Minibinder design against a LytR/AlgR family response regulator

The target was a LytR/AlgR family response regulator transcription factor from Phocaeicola coprophilus, of which the chain used here may represent a single domain.

Target sequence: MPSGSVEVPSASPVFTEESITLKVGYKSTNVKLKDILYIESMDNYVRIYLPERQCIMSQTSMKNIQELLPEGKFTRVHKSFLVPVHRIASHTSKEITLYGGIRIPVGRSYSKELKIILPEV

The site consisted of strands and the loops joining them. The target's strands presented nonpolar side chains such as V24, M42, C55, I56 and M57, the tyrosines Y45 and Y49, and the basic K27 and R47. Its loops supplied G25, Y26 and the charged D43, E52 and R53.

The binder was a helical miniprotein of 93 residues. Starting sequence: DEDKYFYALQEMQNVLKKLGKEGNEDFKEALNEINEIIQKARSIKELMEKIMEYFEKVEKVVKKNKGADKELLKKLYEVMEEMRKEYKKYLNQ

Structure prediction before any mutation:
Amino acid sequence: MPSGSVEVPSASPVFTEESITLKVGYKSTNVKLKDILYIESMDNYVRIYLPERQCIMSQTSMKNIQELLPEGKFTRVHKSFLVPVHRIASHTSKEITLYGGIRIPVGRSYSKELKIILPEV
Amino acid sequence: DEDKYFYALQEMQNVLKKLGKEGNEDFKEALNEINEIIQKARSIKELMEKIMEYFEKVEKVVKKNKGADKELLKKLYEVMEEMRKEYKKYLNQ
């Protein structure tokens, strides 16, 4: 008998936590959380910014998007912007800078919450 | 309809990405311009208008690069035609 059936596939330990499913047009698209640079609302859509300057459009609200995302991994910094916490390189009360130099405004009503989430900066 | 338009736009992005990965700088540039339009548009109307204006340049890129993957080029034409059809409907509503 082989002393380790190490060939048993490990089918599913955390893969669903690494992605969300979004509506793009009339169909669903899977988006990996690690690939999301930031999220911006426009009209009744959100723009999901991805690496390589890719951007997808989903017809949903910022509230719905926030409910799909894991707790503590994304923070809303503006009525129109939702960002992954791990991509924030620096911040002030008026602006955050993501790794890569992207600058995103902080809404007046969001600056208190941002200081709580990012107290060391 | 906007739903069909935006699904086809995502398909167009995917096809251009695959064509660009074959080392073709023209398709990489086309994808970058499409993505820039999506990022800069301030309304759905502006987004559609700017994308449709860019289609003439995409067609020129395809004609210059007829040696690219034929199945991908066929898909590109199919998604562009779907987007034209849905844009005309959008304009006439």
């Amino acid at each position: 008998m082989p002393s380790g059936s190490v060939e048993v596939p490990s089918a599913s330990p955390v893969f669903t936590e690494e992605s969300i499913t979004l509506k793009v047009g009339y169909k669903s698209t899977n988006v990996k959380l690690k690939d999301i640079l930031y999220i911006e609302s426009m009209d009744n859509y959100v723009r999901i910014y991805l690496p390589e300057r890719q951007c997808i459009m989903s017809q949903t609200s910022m509230k719905n998007i926030q409910e799909l995302l894991p707790e503590g991994k994304f923070t809303r910094v503006h009525k129109s912007f939702l960002v992954p916490v791990h991509r924030i390189a620096s911040h002030t009360s008026k602006e955050i800078t993501l790794y890569g130099g992207i600058r995103i405004p902080v809404g007046r009503s969001y600056s208190k919450e941002l200081k709580i989430i990012l107290p060391e900066v | 309809d906007e739903d069909k338009y935006f699904y086809a736009l995502q398909e167009m992005q995917n096809v251009l990405k695959k064509l660009g990965k074959e080392g073709n700088e023209d398709f990489k540039e086309a994808l970058n311009e499409i993505n820039e339009i999506i990022q800069k548009a301030r309304s759905i109307k502006e987004l559609m208008e700017k994308i449709m204006e860019y289609f003439e340049k995409v067609e020129k890129v395809v004609k210059k690069n007829k040696g690219a993957d034929k199945e991908l080029l066929k898909k590109l034409y199919e998604v562009m035609e779907e987007m034209r059809k849905e844009y005309k409907k959008y304009l006439n509503q």

All structures and effects described here came from computer prediction, and none was confirmed by experiment. In each round a script mutated the working design, meaning the most favorable sequence up to that point, and the variant was compared with it. Mutations always refer to the binder.

Round 1. I44K replaced an isoleucine in helix 3 with lysine. The starting design could not be placed reliably on the target, so I44 had no known partners. Predicted binding was weaker, and the mutation was dropped. The variant's position was also uncertain, leaving no contacts to explain the loss.

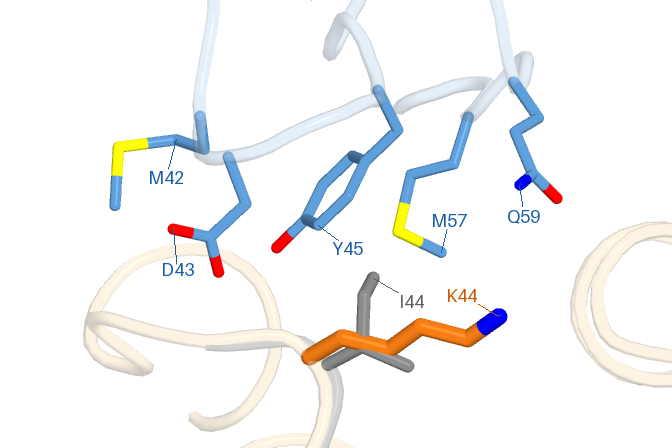
I44K near target residues M42, D43 and Y45, with the old side chain in gray, the new one in orange and the target's residues in blue. Only one of the repeated predictions is pictured each time, with dashes for its possible hydrogen bonds; the description keeps to bonds found in a majority of the models.

Round 2. L47A shortened a helix 3 leucine whose contacts were likewise unknown. This was predicted to diminish binding and was not kept. Alanine offers much less nonpolar surface than leucine, but without a dependable model of the complex that explanation was only a guess.

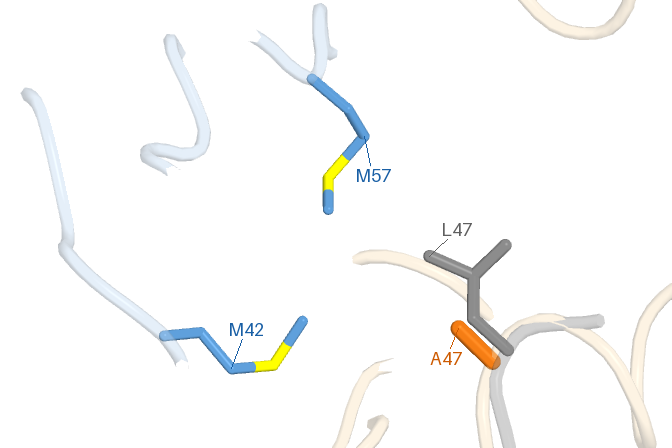
L47A with target residues M42 and M57.

Round 3. Q13R put a long, positive side chain in place of a helix 1 glutamine with no established partner. Predicted affinity was essentially unchanged. The binder still had no clear placement, and Q13 stayed.

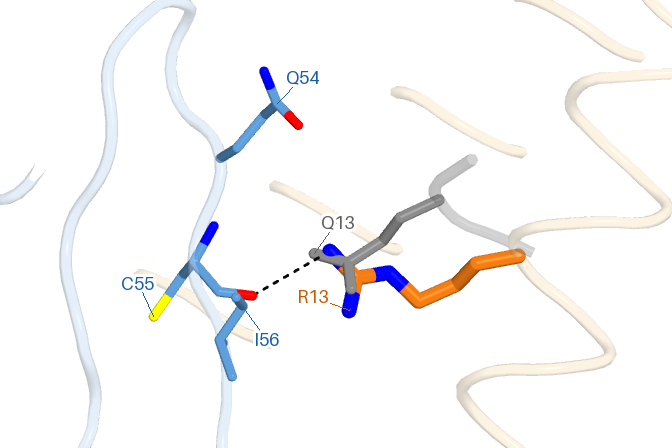
Q13R beside target residues Q54, C55 and I56.

Round 4. I44Y exchanged the helix 3 isoleucine, its contacts still undefined, for an aromatic residue. The variant was expected to be a weaker binder and was set aside. No trustworthy complex emerged, although the result suggested that a large ring was no better a substitute than lysine.

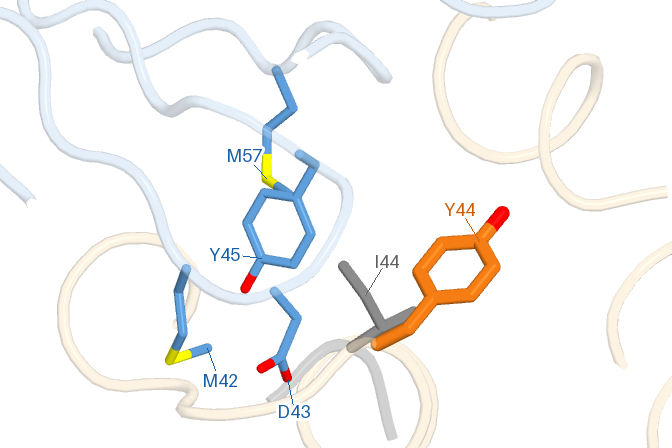
I44Y with target residues M42, D43, Y45 and M57.

Round 5. Q39H introduced histidine in helix 2, where the glutamine had no assignable contacts. Predicted binding stayed about level, and the starting sequence remained the working design. How the two proteins met was still unresolved.

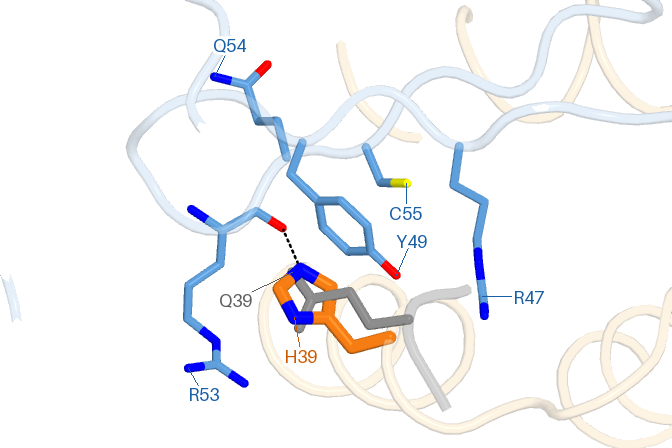
Q39H near target residues Y49, R53 and C55.

Round 6. Q10V+N32R changed two polar residues, in helices 1 and 2 respectively, neither with known target partners. The pair gave a predicted loss and was discarded. The complex remained uncertain, and the effect could not be assigned to either mutation.

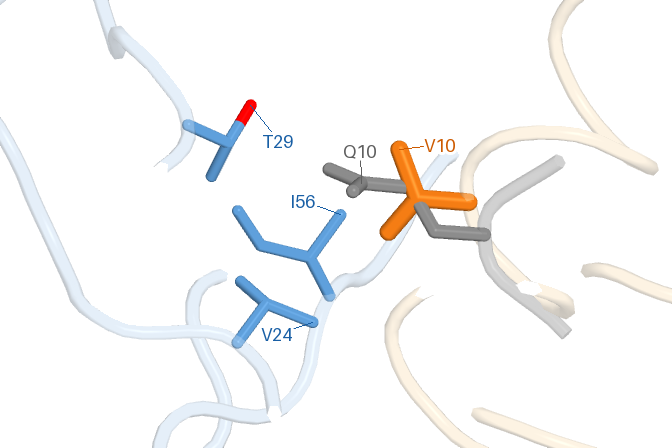
Q10V with target residues V24, T29 and I56.

Round 7. I38M swapped a branched helix 2 residue, also without defined contacts, for flexible methionine. Predicted binding was stronger, and this variant became the working design. The binder now took up a credible position on the target. M38 lay against target C55, and its backbone formed a hydrogen bond with target R47. An unbranched nonpolar chain may have fitted the strand surface more easily than isoleucine, letting helix 2 settle against it.

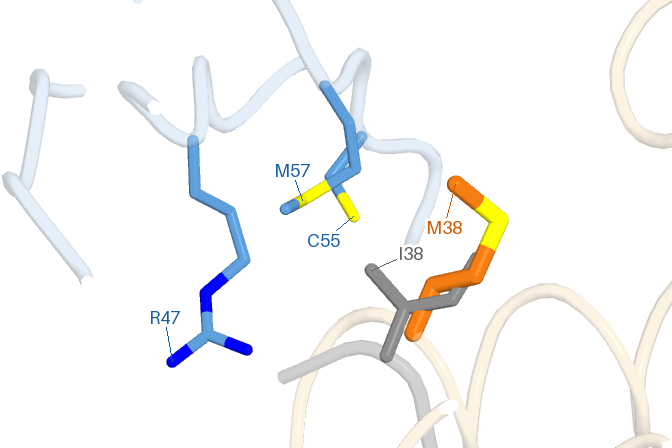
I38M among target residues R47, C55 and M57.

Round 8. Y7V+A41I altered helix 1 and the loop after helix 2. Y7 had rested against target K27, while the backbone of A41 had been hydrogen-bonded to target R47. Predicted affinity fell, so neither mutation was retained. The variant could no longer be positioned reliably. Valine may have been too short to reach K27, or isoleucine may have crowded the loop, but the two effects were not separated.

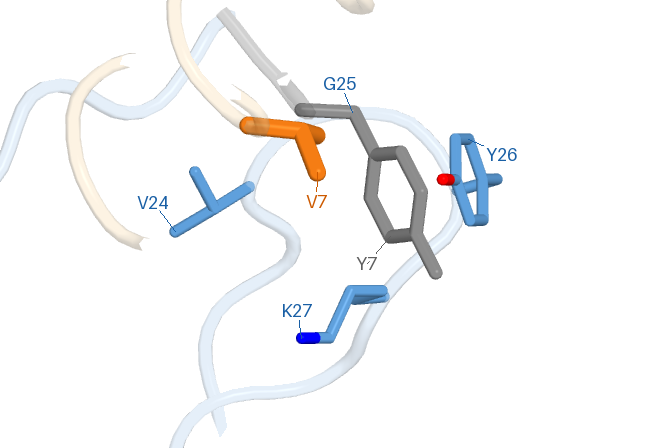
Y7V with target residues G25, Y26 and K27.

Round 9. F6Q replaced a helix 1 phenylalanine that sat against target Y45 and M57. The result was a predicted loss, and F6 was kept. Q6 touched target V24, G25 and Y45 and made hydrogen bonds to the backbone of G25 and M57. Elsewhere, binder K17 gained a salt bridge with target E52, while binder Q39 left target R53 and bonded through its backbone to R47. The new polar contacts probably could not repay the removal of an aromatic ring from a largely nonpolar patch.

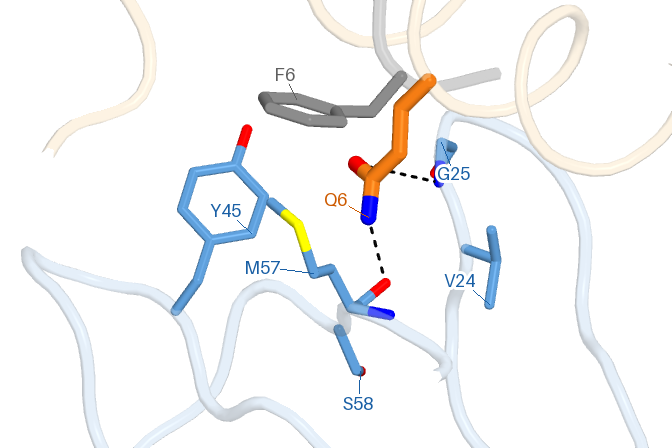
F6Q among target residues V24, G25, Y45 and M57.

Round 10. Q10M+E36K made one residue nonpolar and reversed the charge of another. In helix 1, Q10 had touched target V24 and formed a hydrogen bond with T29. In helix 2, E36 had made a salt bridge with target R53. The variant was expected to be a weaker binder and was not adopted. M10 lay against target I56, and K36 found no lasting partner. Binder I44 lost contact with target M42, while the backbone of binder Q39 gained a bond to R47. Placing lysine near an arginine was a plausible cause, though the change at position 10 may also have mattered.

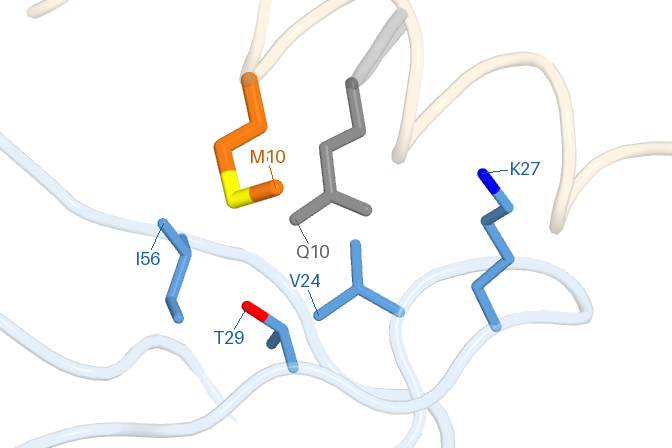
Q10M near target residues V24, T29 and I56.

Round 11. Y7Q+S43K replaced the tyrosine next to target K27 and a loop serine that only grazed target M42 and D43. Predicted binding was much weaker, and the working design stood. The model lost its defined binding position, so contacts could not explain the drop. As in round 8, a second mutation prevented a verdict on position 7 alone.

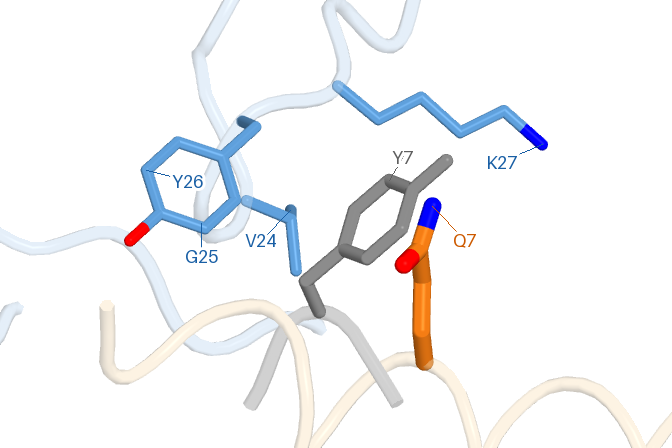
Y7Q, with the variant laid onto the earlier design's pose, beside target residues G25, Y26 and K27.

Round 12. Q39D put a short acidic residue in helix 2. Q39 had lain against target Y49, R53 and C55, with hydrogen bonds from its own backbone to Y49 and from its side chain to the backbone of R53. The mutation was predicted to diminish binding and was rejected. No dependable placement remained. Aspartate may have been too short to span this surface, and it also tends to destabilize the body of a helix.

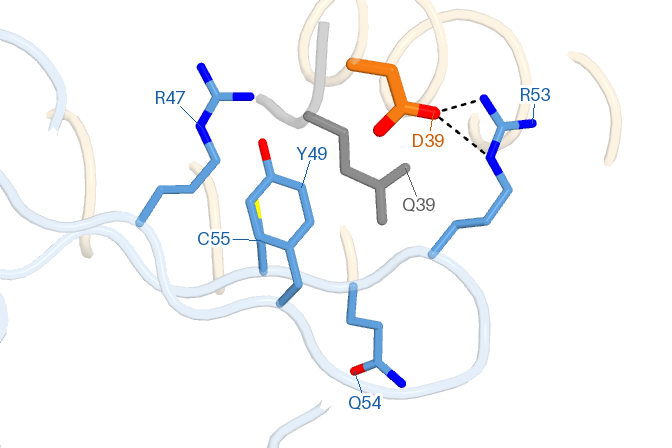
Q39D with target residues Y49, R53 and C55.

Round 13. I44Q tested a neutral polar residue in helix 3. In the working design, I44 nestled against target M42, D43 and Y45, and its backbone was hydrogen-bonded to D43. Predicted affinity fell sharply, so isoleucine stayed. The variant's position on the target became uncertain. Together with the lysine and tyrosine results on the starting sequence, this suggested that the spot suited a compact, fully nonpolar side chain.

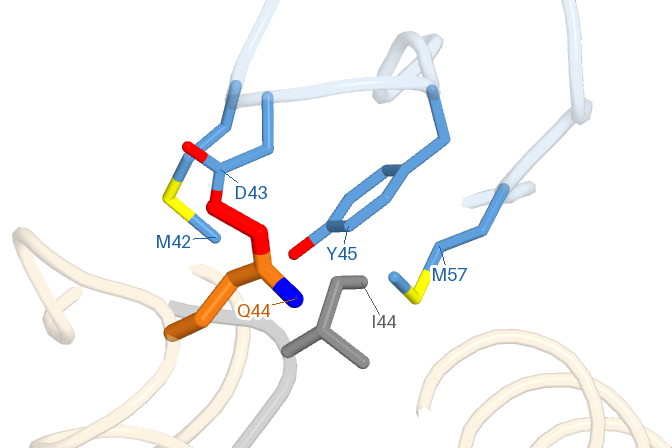
I44Q beside target residues M42, D43 and Y45.

Round 14. Y7E replaced the helix 1 tyrosine that leaned on target K27 with glutamate. This brought a large predicted gain, and the mutation joined I38M in the working design. E7 stayed against K27, formed a salt bridge with it and made a hydrogen bond to the backbone of target Y26. Nearby, binder D1 came to touch Y26 and binder D3 bonded to target Q59. The negative charge probably helped anchor helix 1 to this loop and its neighboring lysine. Valine and glutamine lacked that charge, although their accompanying mutations clouded the comparison.

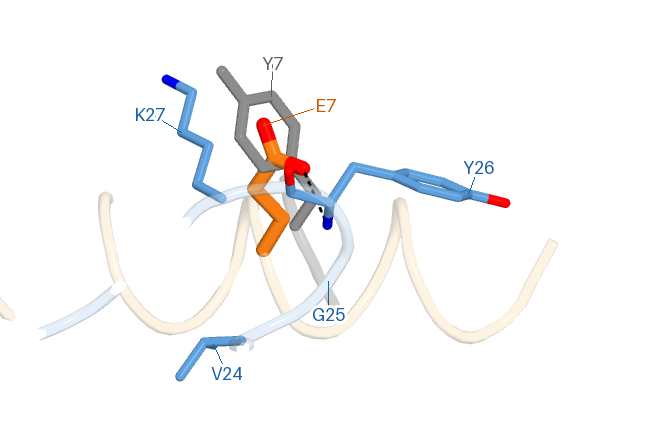
Y7E with target residues G25, Y26 and K27.

Round 15. E2D shortened an acidic side chain at the start of helix 1 by one carbon. E2 had both rested on target Y45 and formed a hydrogen bond with it. Predicted binding was weaker, and E2 was retained. D2 only brushed Y45, and the bond between binder D3 and target Q59 disappeared. Since the charge was the same, reach was the likely difference.

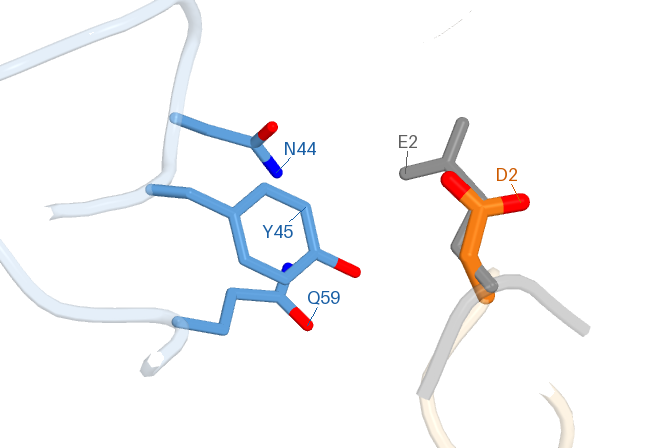
E2D near target residues N44, Y45 and Q59.

Round 16. N35Y+Q39R enlarged two residues one turn apart in helix 2. N35 had touched only target R53, whereas Q39 had contacted target Y49, R53 and C55. The pair was predicted to boost binding, and both mutations were carried forward. Y35 spread across target Y49, R53, Q54 and C55, while R39 kept only the contact with Y49. In helix 1, the backbone of Q13 bonded to target Q54, K17 reached target E52, and K21 formed a salt bridge with E52. The bond from binder D3 to target Q59 was lost. The tyrosine ring may have taken over and extended the surface that Q39 had covered, but neither mutation was tested alone.

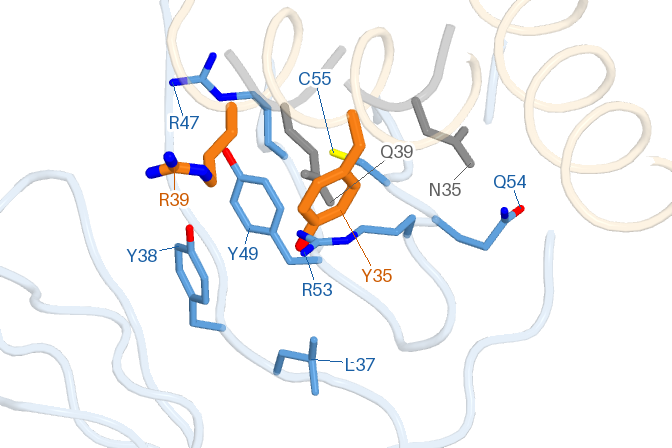
N35Y+Q39R with target residues Y49, R53, Q54 and C55.

Round 17. M38Y put an aromatic ring in place of the helix 2 methionine, which by then lay against target C55 and M57 and bonded through its backbone to R47. The variant was expected to be a far weaker binder, and M38 stayed. Y38 preserved those contacts and also pressed against R47. Binder D3 replaced E2 as the hydrogen-bond partner of target Y45, and binder Q10 reached target I56. These contacts did not account for so large a drop. Possibly the rigid ring, like the branched isoleucine before it, fitted less well than methionine.

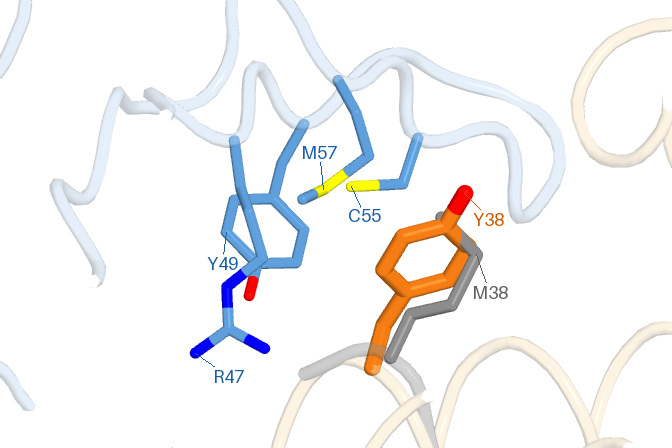
M38Y among target residues R47, C55 and M57.

The best design overall came from round 16 and carried Y7E+N35Y+I38M+Q39R. Its predicted binding was much stronger than that of the starting design, and its interface was modelled with confidence.

Final sequence: DEDKYFEALQEMQNVLKKLGKEGNEDFKEALNEIYEIMRKARSIKELMEKIMEYFEKVEKVVKKNKGADKELLKKLYEVMEEMRKEYKKYLNQ

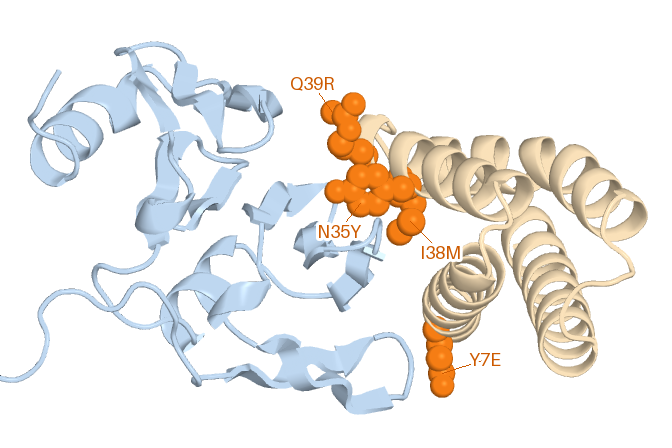
The whole final complex, with the target in pale blue, the binder in pale orange and the side chains that differ from the start as orange spheres.

The predictions favored a binder with a nonpolar center matched closely to the target's strands. That meant a flexible methionine at position 38 against target C55 and M57, an aromatic F6 against Y45 and M57, and a compact, hydrophobic I44 against M42 and Y45. Binder L47 also touched M57 in the final model. The binder's backbone added hydrogen bonds to target R47 at positions 38 and 41, and to D43 at position 44.

Around that center, the predictions favored glutamate at position 7 beside target Y26 and K27, although the final model showed its backbone bond to Y26 without the salt bridge. They also favored a glutamate at position 2, long enough to reach target Y45. Y35 and R39 were favored as a pair over the region of target Y49 and R53. Salt bridges from binder E36 to target R53, and from K17 and K21 to target E52, completed the modelled interface but were not tested in isolation.

The predictions argued against tyrosine at position 38, against lysine, glutamine or tyrosine at 44, and against glutamine at 6. Shortening positions 2 or 39 to aspartate, or 47 to alanine, was also disfavored. Extra contacts alone did not guarantee a predicted gain, as F6Q and M38Y both showed.